Side-chain replacements in an antibody Fv against a Tannerella HicB family protein

The starting design is an antibody Fv modelled against a HicB family protein from Tannerella. Its heavy-chain CDR-H3 rests on the target's strands, while the light-chain loops spread across those strands, a neighbouring loop and a helix. None of these binders has been made or assayed, so the structures and the effects on binding are all predictions.

Target sequence: MTQIEIILERSKDFWWAYSTNVEGINGGGETEEAARREVLQCIELQKELGNLSAHETYKPVFHYAAVELCAY

Starting design: VH: QVQLQQSGPRLVRPSQTLSLTCAISGDSIYKSGIYWSWIRQSPSRGLEWLGRTPDSPSGPNDYAVSVKSRITVNPDTSRNQFTLQLNSVTPEDTALYYCARAEKRGPMLTLDYWGQGTLVTVSS VL: QSALTQPASVSGSPGQSITISCTGTSSDVRLVFFVTWYQQHPDKAPKVLLYYGDKRPSGVSSRFSGSKSGNTASLTISGLQAEDQADYHCSSYLRSIGHVFGGGTKLTVL

Structure prediction before any mutation:
């Protein structure tokens, strides 16, 4: 099982969802919910196109903002 | 408002070092999420990113793989400018060179302010 | 050559709509999920037209819009005007590679 670490970051009227350990896993939207949905769709697309293994289980793990990455 | 002003020689001989300077006004080097970059443009290759400064003094420069062995980008905070040095140039390095600011939002960088461009010819 | 493929040229008449594509290779679909579009007039530096696929900077006309599907991002220009005649570049960014640019598309307004 491979965890995909995902940061949720608000920038003005836009939400980003992006992975810090798996490059190219991105999402965004006008709401947090939309960003979460899009980044999960991105994971599935990458599996369908062979950039992630279709035989591996990926567990998305969400964290808010740079505080969880930069602090501590 | 941010402005970028380029300077440097327009003719360089093969095997020598291409050196360009980009002076920044309305912004500063070493701001979180802000990177200072060099890009070049030629008819055969289009736009090509070369490298960028870090957003802090402790961060590494990042360089494109295609030039990594020959490139240095140096920030100069006292003059609020940064330079490009490209060693061992050949005629294939002939291009229009730009400096630009990259702004980070989320995982992405966008080149939002560009210098005026400097056409550098590498010829004997 | 480039990991992002654009048509070399596209043309349209004033008032029409046109679309410029930017397609990643099948192995690099990561590149087209968020793209930045740059507009470049002759003898001028590029300027940001759209970022993150469809966000317009202040001062950019609502005639410019972006979309994506699969491994293709698209720039649509509605209500073509003579001033839209320019080169258009798509670009993406990956931490491991840096900025990647498409080959550029020359738009001619007839």
């Amino acid at each position: 099982m491979t965890q995909i670490e995902i940061i949720l970051e608000r920038s003005k009227d836009f939400w980003w969802a992006y992975s810090t350990n798996v490059e190219g896993i991105n999402g965004g939207g006008e709401t947090e919910e939309a960003a979460r949905r899009e980044v999960l769709q991105c994971i599935e697309l990458q599996k369908e196109l062979g950039n992630l293994s279709a035989h591996e289980t990926y567990k998305p793990v969400f964290h808010y903002a740079a505080v969880e990455l930069c602090a501590y | 408002q941010v402005q970028l002003q380029q300077s440097g020689p327009r003719l360089v001989r093969p095997s020598q070092t291409l050196s360009l300077t980009c002076a920044i006004s309305g912004d500063s080097i070493y701001k979180s999420g802000i990177y200072w970059s060099w890009i070049r443009q030629s008819p055969s290759r289009g736009l090509e990113w070369l490298g960028r400064t870090p957003d802090s003094p402790s961060g590494p420069n990042d360089y494109a793989v295609s030039v990594k062995s020959r490139i240095t980008v140096n920030p100069d905070t006292s003059r609020n400018q940064f330079t490009l040095q490209l060693n061992s140039v050949t005629p294939e390095d002939t291009a229009l060179y730009y400096c630009a600011r990259a702004e980070k939002r989320g995982p992405m960088l966008t080149l939002d302010y560009w210098g005026q461009g400097t056409l550098v010819t590498v010829s004997s | 050559q480039s990991a992002l493929t654009q048509p070399a040229s596209v043309s349209g008449s004033p008032g029409q709509s046109i679309t410029i594509s930017c397609t990643g290779t099948s192995s690099d679909v990561r590149l087209v999920f968020f793209v930045t579009w740059y507009q470049q007039h002759p003898d001028k530096a590029p300027k940001v037209l759209l970022y993150y696929g469809d966000k317009r900077p202040s001062g950019v006309s609502s005639r410019f819009s972006g979309s994506k599907s699969g491994n293709t991002a698209s720039l649509t220009i509605s209500g073509l005007q003579a001033e839209d005649q320019a080169d258009y570049h798509c670009s993406s960014y990956l931490r491991s590679i840096g900025h990647v640019f498409g080959g550029g598309t020359k738009l001619t307004v007839l």

Residues are numbered sequentially along each chain, not by an antibody scheme. On the strands, target W16 is surrounded by heavy-chain P107 and M108 and light-chain F34 and Y52, and light-chain K55 lies against target F14. In the loop, target E23 meets light-chain R30, L94, R95 and S96. Along the helix, light-chain V29 touches target L49, light-chain F33 covers target E38 and C42, and light-chain K68 forms a salt bridge with that same glutamate. Each step is compared with the current lead, the best design so far.

The first step is light-chain S96G, and its predicted effect is negative. The serine, in CDR-L3, hydrogen-bonds to target E23 through both backbone and side chain, whereas the glycine variant cannot be placed reliably. Losing the hydroxyl and loosening the backbone probably both count against it. The starting design remains the current lead.

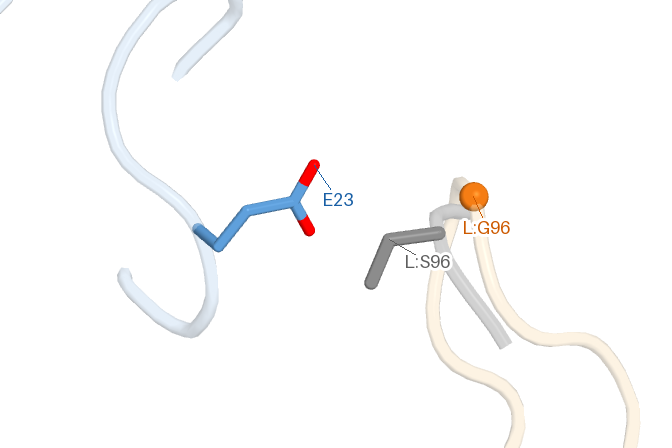
Light-chain S96G beside target E23, with the old side chain in gray, the new in orange and the target's residues in blue. Dashes in these pictures mark polar contacts in a single prediction; the text counts only contacts that most of the models share.

Next door, light-chain R95G also has a negative predicted effect. The arginine hydrogen-bonds to target E23 through its backbone, which glycine could in principle do too, yet the variant has no dependable pose. A more flexible CDR-L3 may hold that backbone in place less well. Arginine stays.

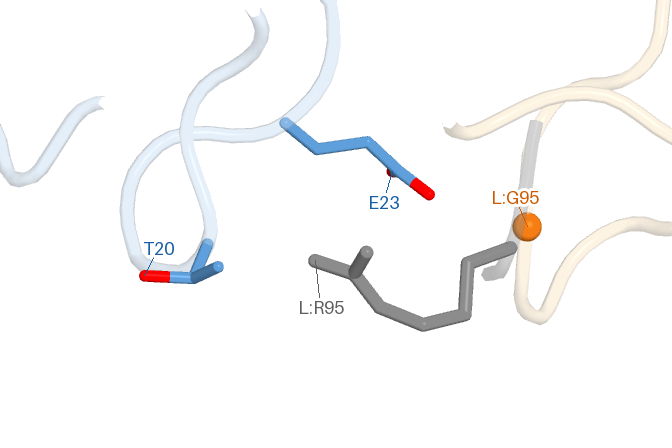
Light-chain R95G laid onto the earlier design's pose, with target T20 and E23.

For light-chain K55L, in CDR-L2, the predicted effect is positive. Both residues lie against target F14, but leucine offers the aromatic ring a branched hydrocarbon surface without a charge, which plausibly suits it better. A salt bridge also appears between heavy-chain E103 and target K12. This variant becomes the current lead.

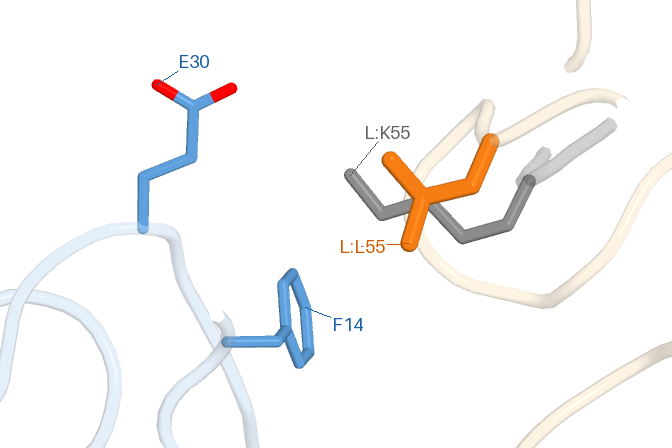
Light-chain K55L with target F14 and E30.

Light-chain L31Q, in CDR-L1, is predicted to be about neutral. In the current lead the leucine touches L49 on the target helix, while glutamine finds no lasting partner. That hydrophobic contact therefore seems to contribute little. The replacement is not carried forward.

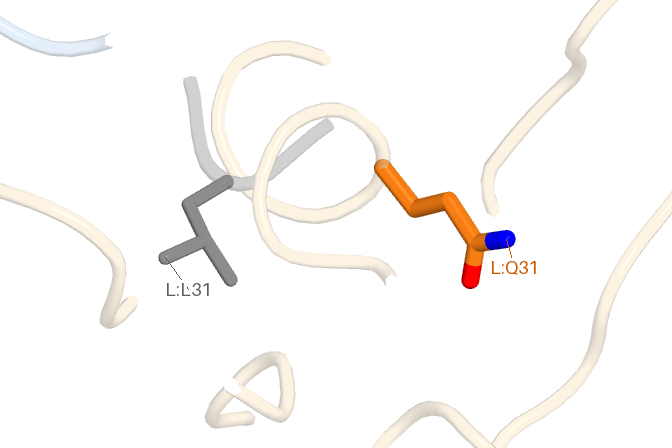
Light-chain L31Q, with the old binder laid onto the new pose and no target residue near enough to draw.

The next step, heavy-chain K104D, has a strongly negative predicted effect. This CDR-H3 lysine only grazes target E9 and Y18, and with aspartate no convincing arrangement of the complex emerges. Such light contact does not explain so large a loss, although placing a negative charge near target E9 could cause repulsion. Lysine is retained.

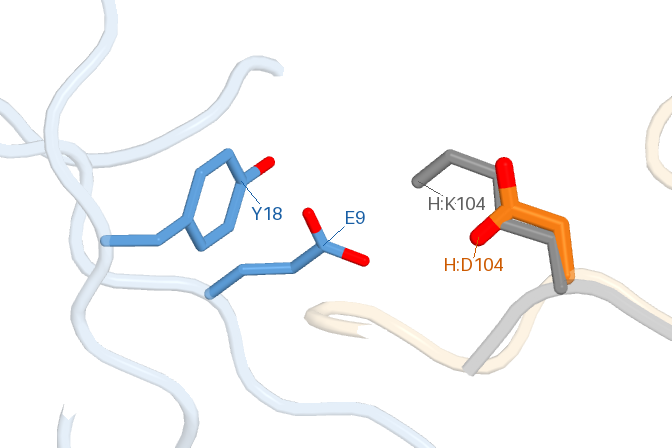
Heavy-chain K104D superimposed on the earlier design's pose, with target E9 and Y18.

With light-chain R30G, predicted binding is essentially unchanged. In the current lead, this CDR-L1 arginine rests on target E23 and G24 and hydrogen-bonds to the glutamate's backbone. Glycine merely brushes target G24, N26 and Q46. However, light-chain S26 gains a backbone hydrogen bond to target N51, and light-chain V29 now reaches target L45 and Q46, which may offset the loss. The current lead keeps its arginine.

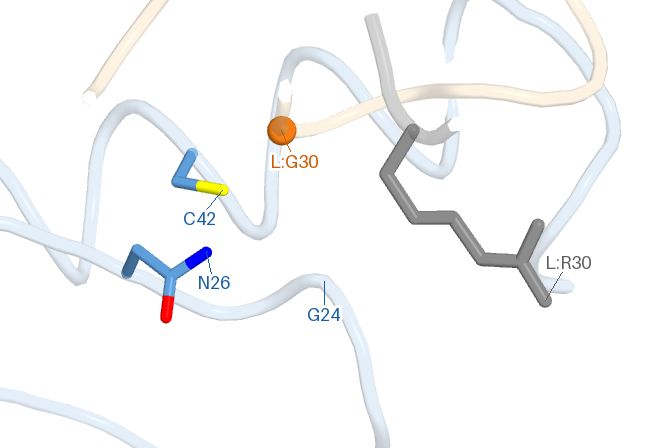
Light-chain R30G near target G24, N26 and C42, with the old binder laid onto the new pose.

Heavy-chain R105E reverses a charge in CDR-H3, and the predicted effect is positive. Arginine simply leans on target W16. Glutamate preserves that contact, hydrogen-bonds to target S11, and settles against target K12 in a salt bridge. An acid facing a lysine, in place of a like charge, is the likely benefit. Elsewhere, heavy-chain P107 gains contact with target N26, and light-chain L55 with target W16. The replacement joins light-chain K55L in the current lead.

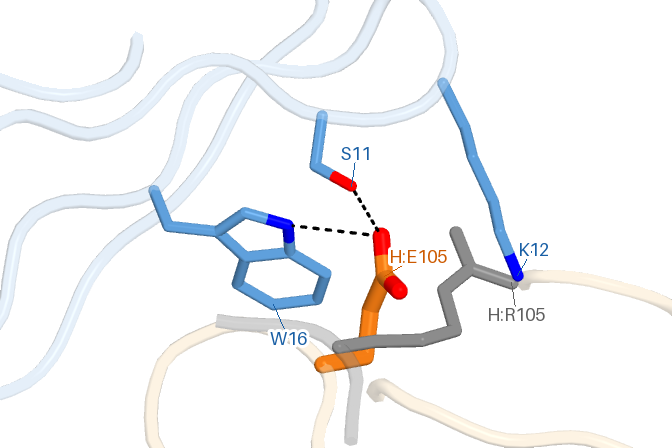
Heavy-chain R105E with target S11, K12 and W16.

Further along CDR-H3, heavy-chain P107I gives a strongly negative predicted effect. Proline nestles against target W16, Y18 and N26, while the isoleucine variant cannot be positioned with confidence. Hydrophobicity alone is apparently not enough. Proline's compact ring fits well against aromatic faces and restricts the backbone, and either property could matter here. Proline stays.

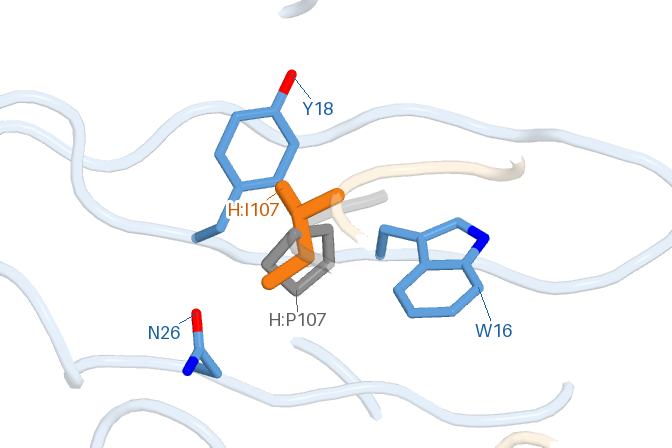
Heavy-chain P107I among target W16, Y18 and N26.

The predicted effect of heavy-chain G106V is strongly negative as well. Glycine makes only glancing contact with target E9, W16 and Y18, and valine leaves the binding pose uncertain. There may be no room for a branched side chain, or the loop may need backbone angles that glycine adopts more easily. The current lead is unchanged.

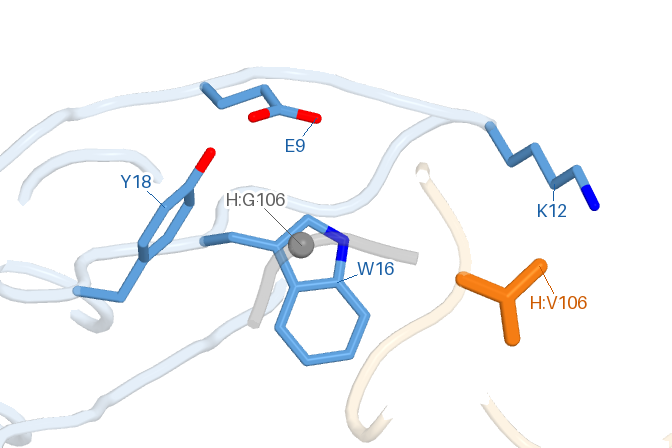
Heavy-chain G106V laid onto the earlier design's pose, with target E9, K12, W16 and Y18.

Light-chain L94V shortens a CDR-L3 side chain, with a negative predicted effect. Valine touches target E23 just as leucine does, and light-chain R30 even gains a salt bridge to that glutamate. The contacts do not account for the decline. Leucine is kept.

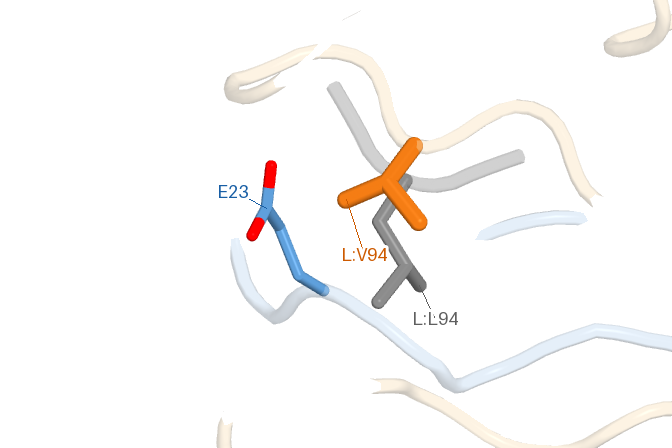
Light-chain L94V beside target E23.

In CDR-L1, light-chain F34T has a positive predicted effect. Phenylalanine in the current lead lies against target N26, and so does threonine. Around them, light-chain Y52 gains a hydrogen bond to the backbone of target G27, light-chain R30 forms a salt bridge with target E23, and heavy-chain E105 closes against target S11. A small polar residue may suit the asparagine better and let neighbouring loops settle. This replacement is carried forward.

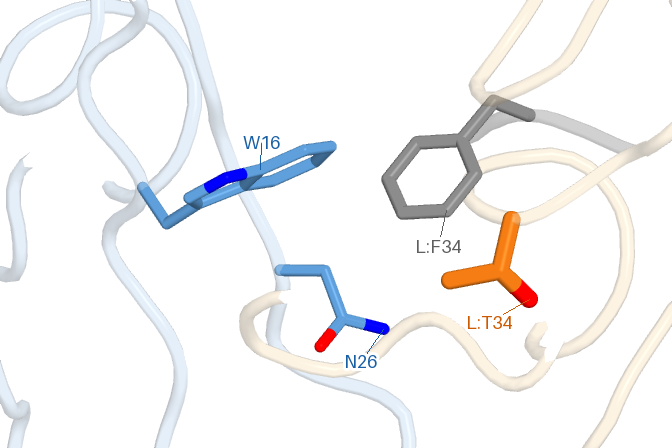
Light-chain F34T with target W16 and N26.

Back in CDR-L2, the step is light-chain L55Y, and the predicted effect is negative. Leucine touches both F14 and W16 of the target, whereas tyrosine keeps only the tryptophan. Light-chain Y51 gains contact with target W16, but heavy-chain E105 loses a hydrogen bond to it. Since leucine outranks both lysine and tyrosine, the site seems to prefer a nonpolar side chain of moderate size. Leucine remains.

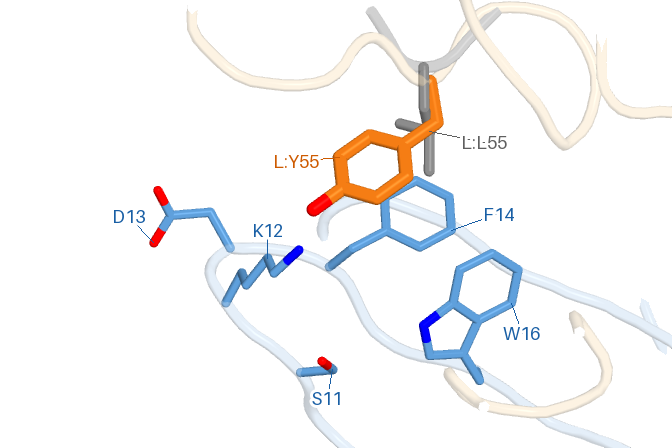
Light-chain L55Y with target S11, K12, D13, F14 and W16.

Light-chain S27R makes no appreciable difference to predicted binding. Serine and arginine alike only skim target N51, suggesting that this CDR-L1 position lies at the rim, where a long charged side chain can stay in solvent. The replacement is not adopted.

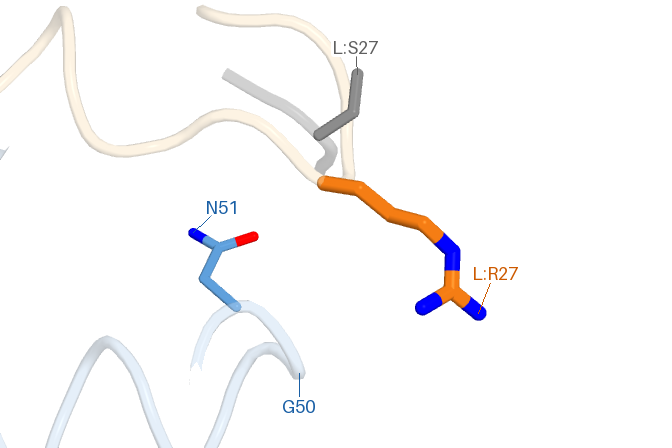
Light-chain S27R near target G50 and N51.

For light-chain R30N, the predicted effect is about neutral. Arginine's salt bridge to target E23 and its packing against target G24 give way to faint contact with target G24 and Q46. Light-chain R95 gains a hydrogen bond to the backbone of target S19, while light-chain K68 loses its salt bridge with target E38. Together with the glycine variant, this suggests that the arginine is dispensable, though the current lead retains it.

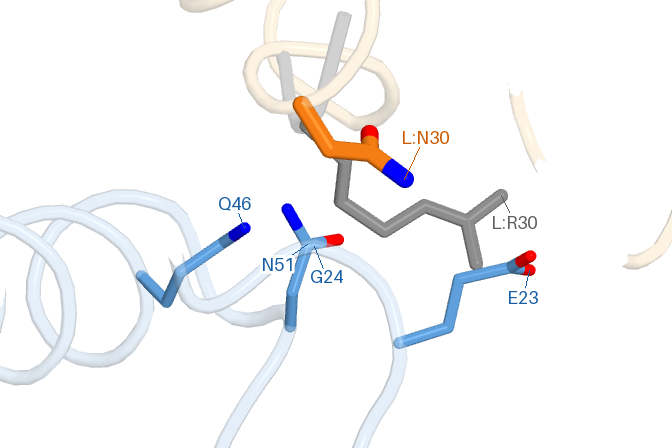
Light-chain R30N with target E23, G24, Q46 and N51.

Heavy-chain P107L has a strongly negative predicted effect. Where proline sits against target W16, Y18 and N26, leucine yields no trustworthy pose. Two differently branched hydrophobic residues thus fare similarly, which supports the inference that proline's ring shape or backbone restraint is what matters. The replacement is set aside.

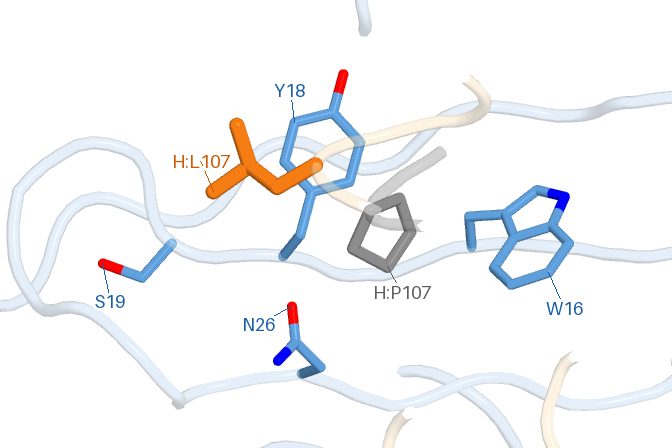
Heavy-chain P107L with target W16, Y18, S19 and N26.

The highest-ranked design of the series carries heavy-chain R105E and light-chain F34T/K55L. Relative to the start, their combined predicted effect is strongly positive, although the modelled interface is only moderately certain.

Final design: VH: QVQLQQSGPRLVRPSQTLSLTCAISGDSIYKSGIYWSWIRQSPSRGLEWLGRTPDSPSGPNDYAVSVKSRITVNPDTSRNQFTLQLNSVTPEDTALYYCARAEKEGPMLTLDYWGQGTLVTVSS VL: QSALTQPASVSGSPGQSITISCTGTSSDVRLVFTVTWYQQHPDKAPKVLLYYGDLRPSGVSSRFSGSKSGNTASLTISGLQAEDQADYHCSSYLRSIGHVFGGGTKLTVL

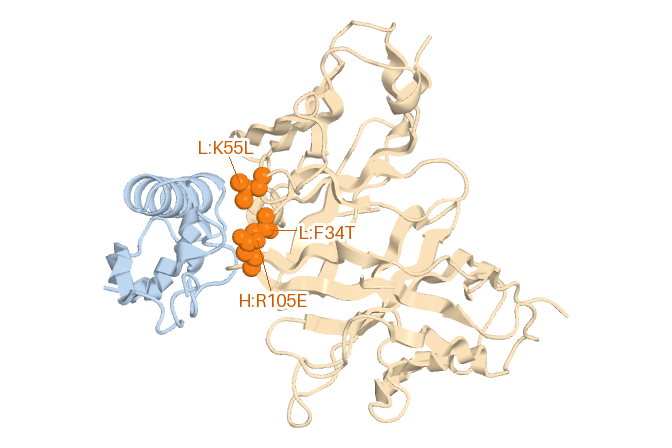
The whole final complex, with the target in pale blue, the binder in pale orange and the side chains that differ from the start as orange spheres.

Against this target, the predictions favor a close fit around the aromatic strand residues F14, W16 and Y18. Heavy-chain G106 and P107 and light-chain L55 are the preferred residues there, with heavy-chain M108 and light-chain Y52 adding contacts that no step varies. Charge preferences are local: glutamate is favored at heavy-chain 105, facing target S11 and K12, but lysine is favored over aspartate at heavy-chain 104, near target E9. Beside target N26, light-chain 34 does better with small, polar threonine than with phenylalanine. Target E23 is best served by keeping light-chain L94, R95 and S96, while light-chain V29, F33 and K68, also never varied, meet the helix.

The predictions weigh most heavily against aliphatic replacements for the CDR-H3 glycine and proline, and against aspartate at heavy-chain 104. They also disfavor glycine at light-chain 95 or 96, valine at light-chain 94 and tyrosine at light-chain 55. Light-chain 27, 30 and 31 tolerate the replacements tried, with no predicted gain in binding.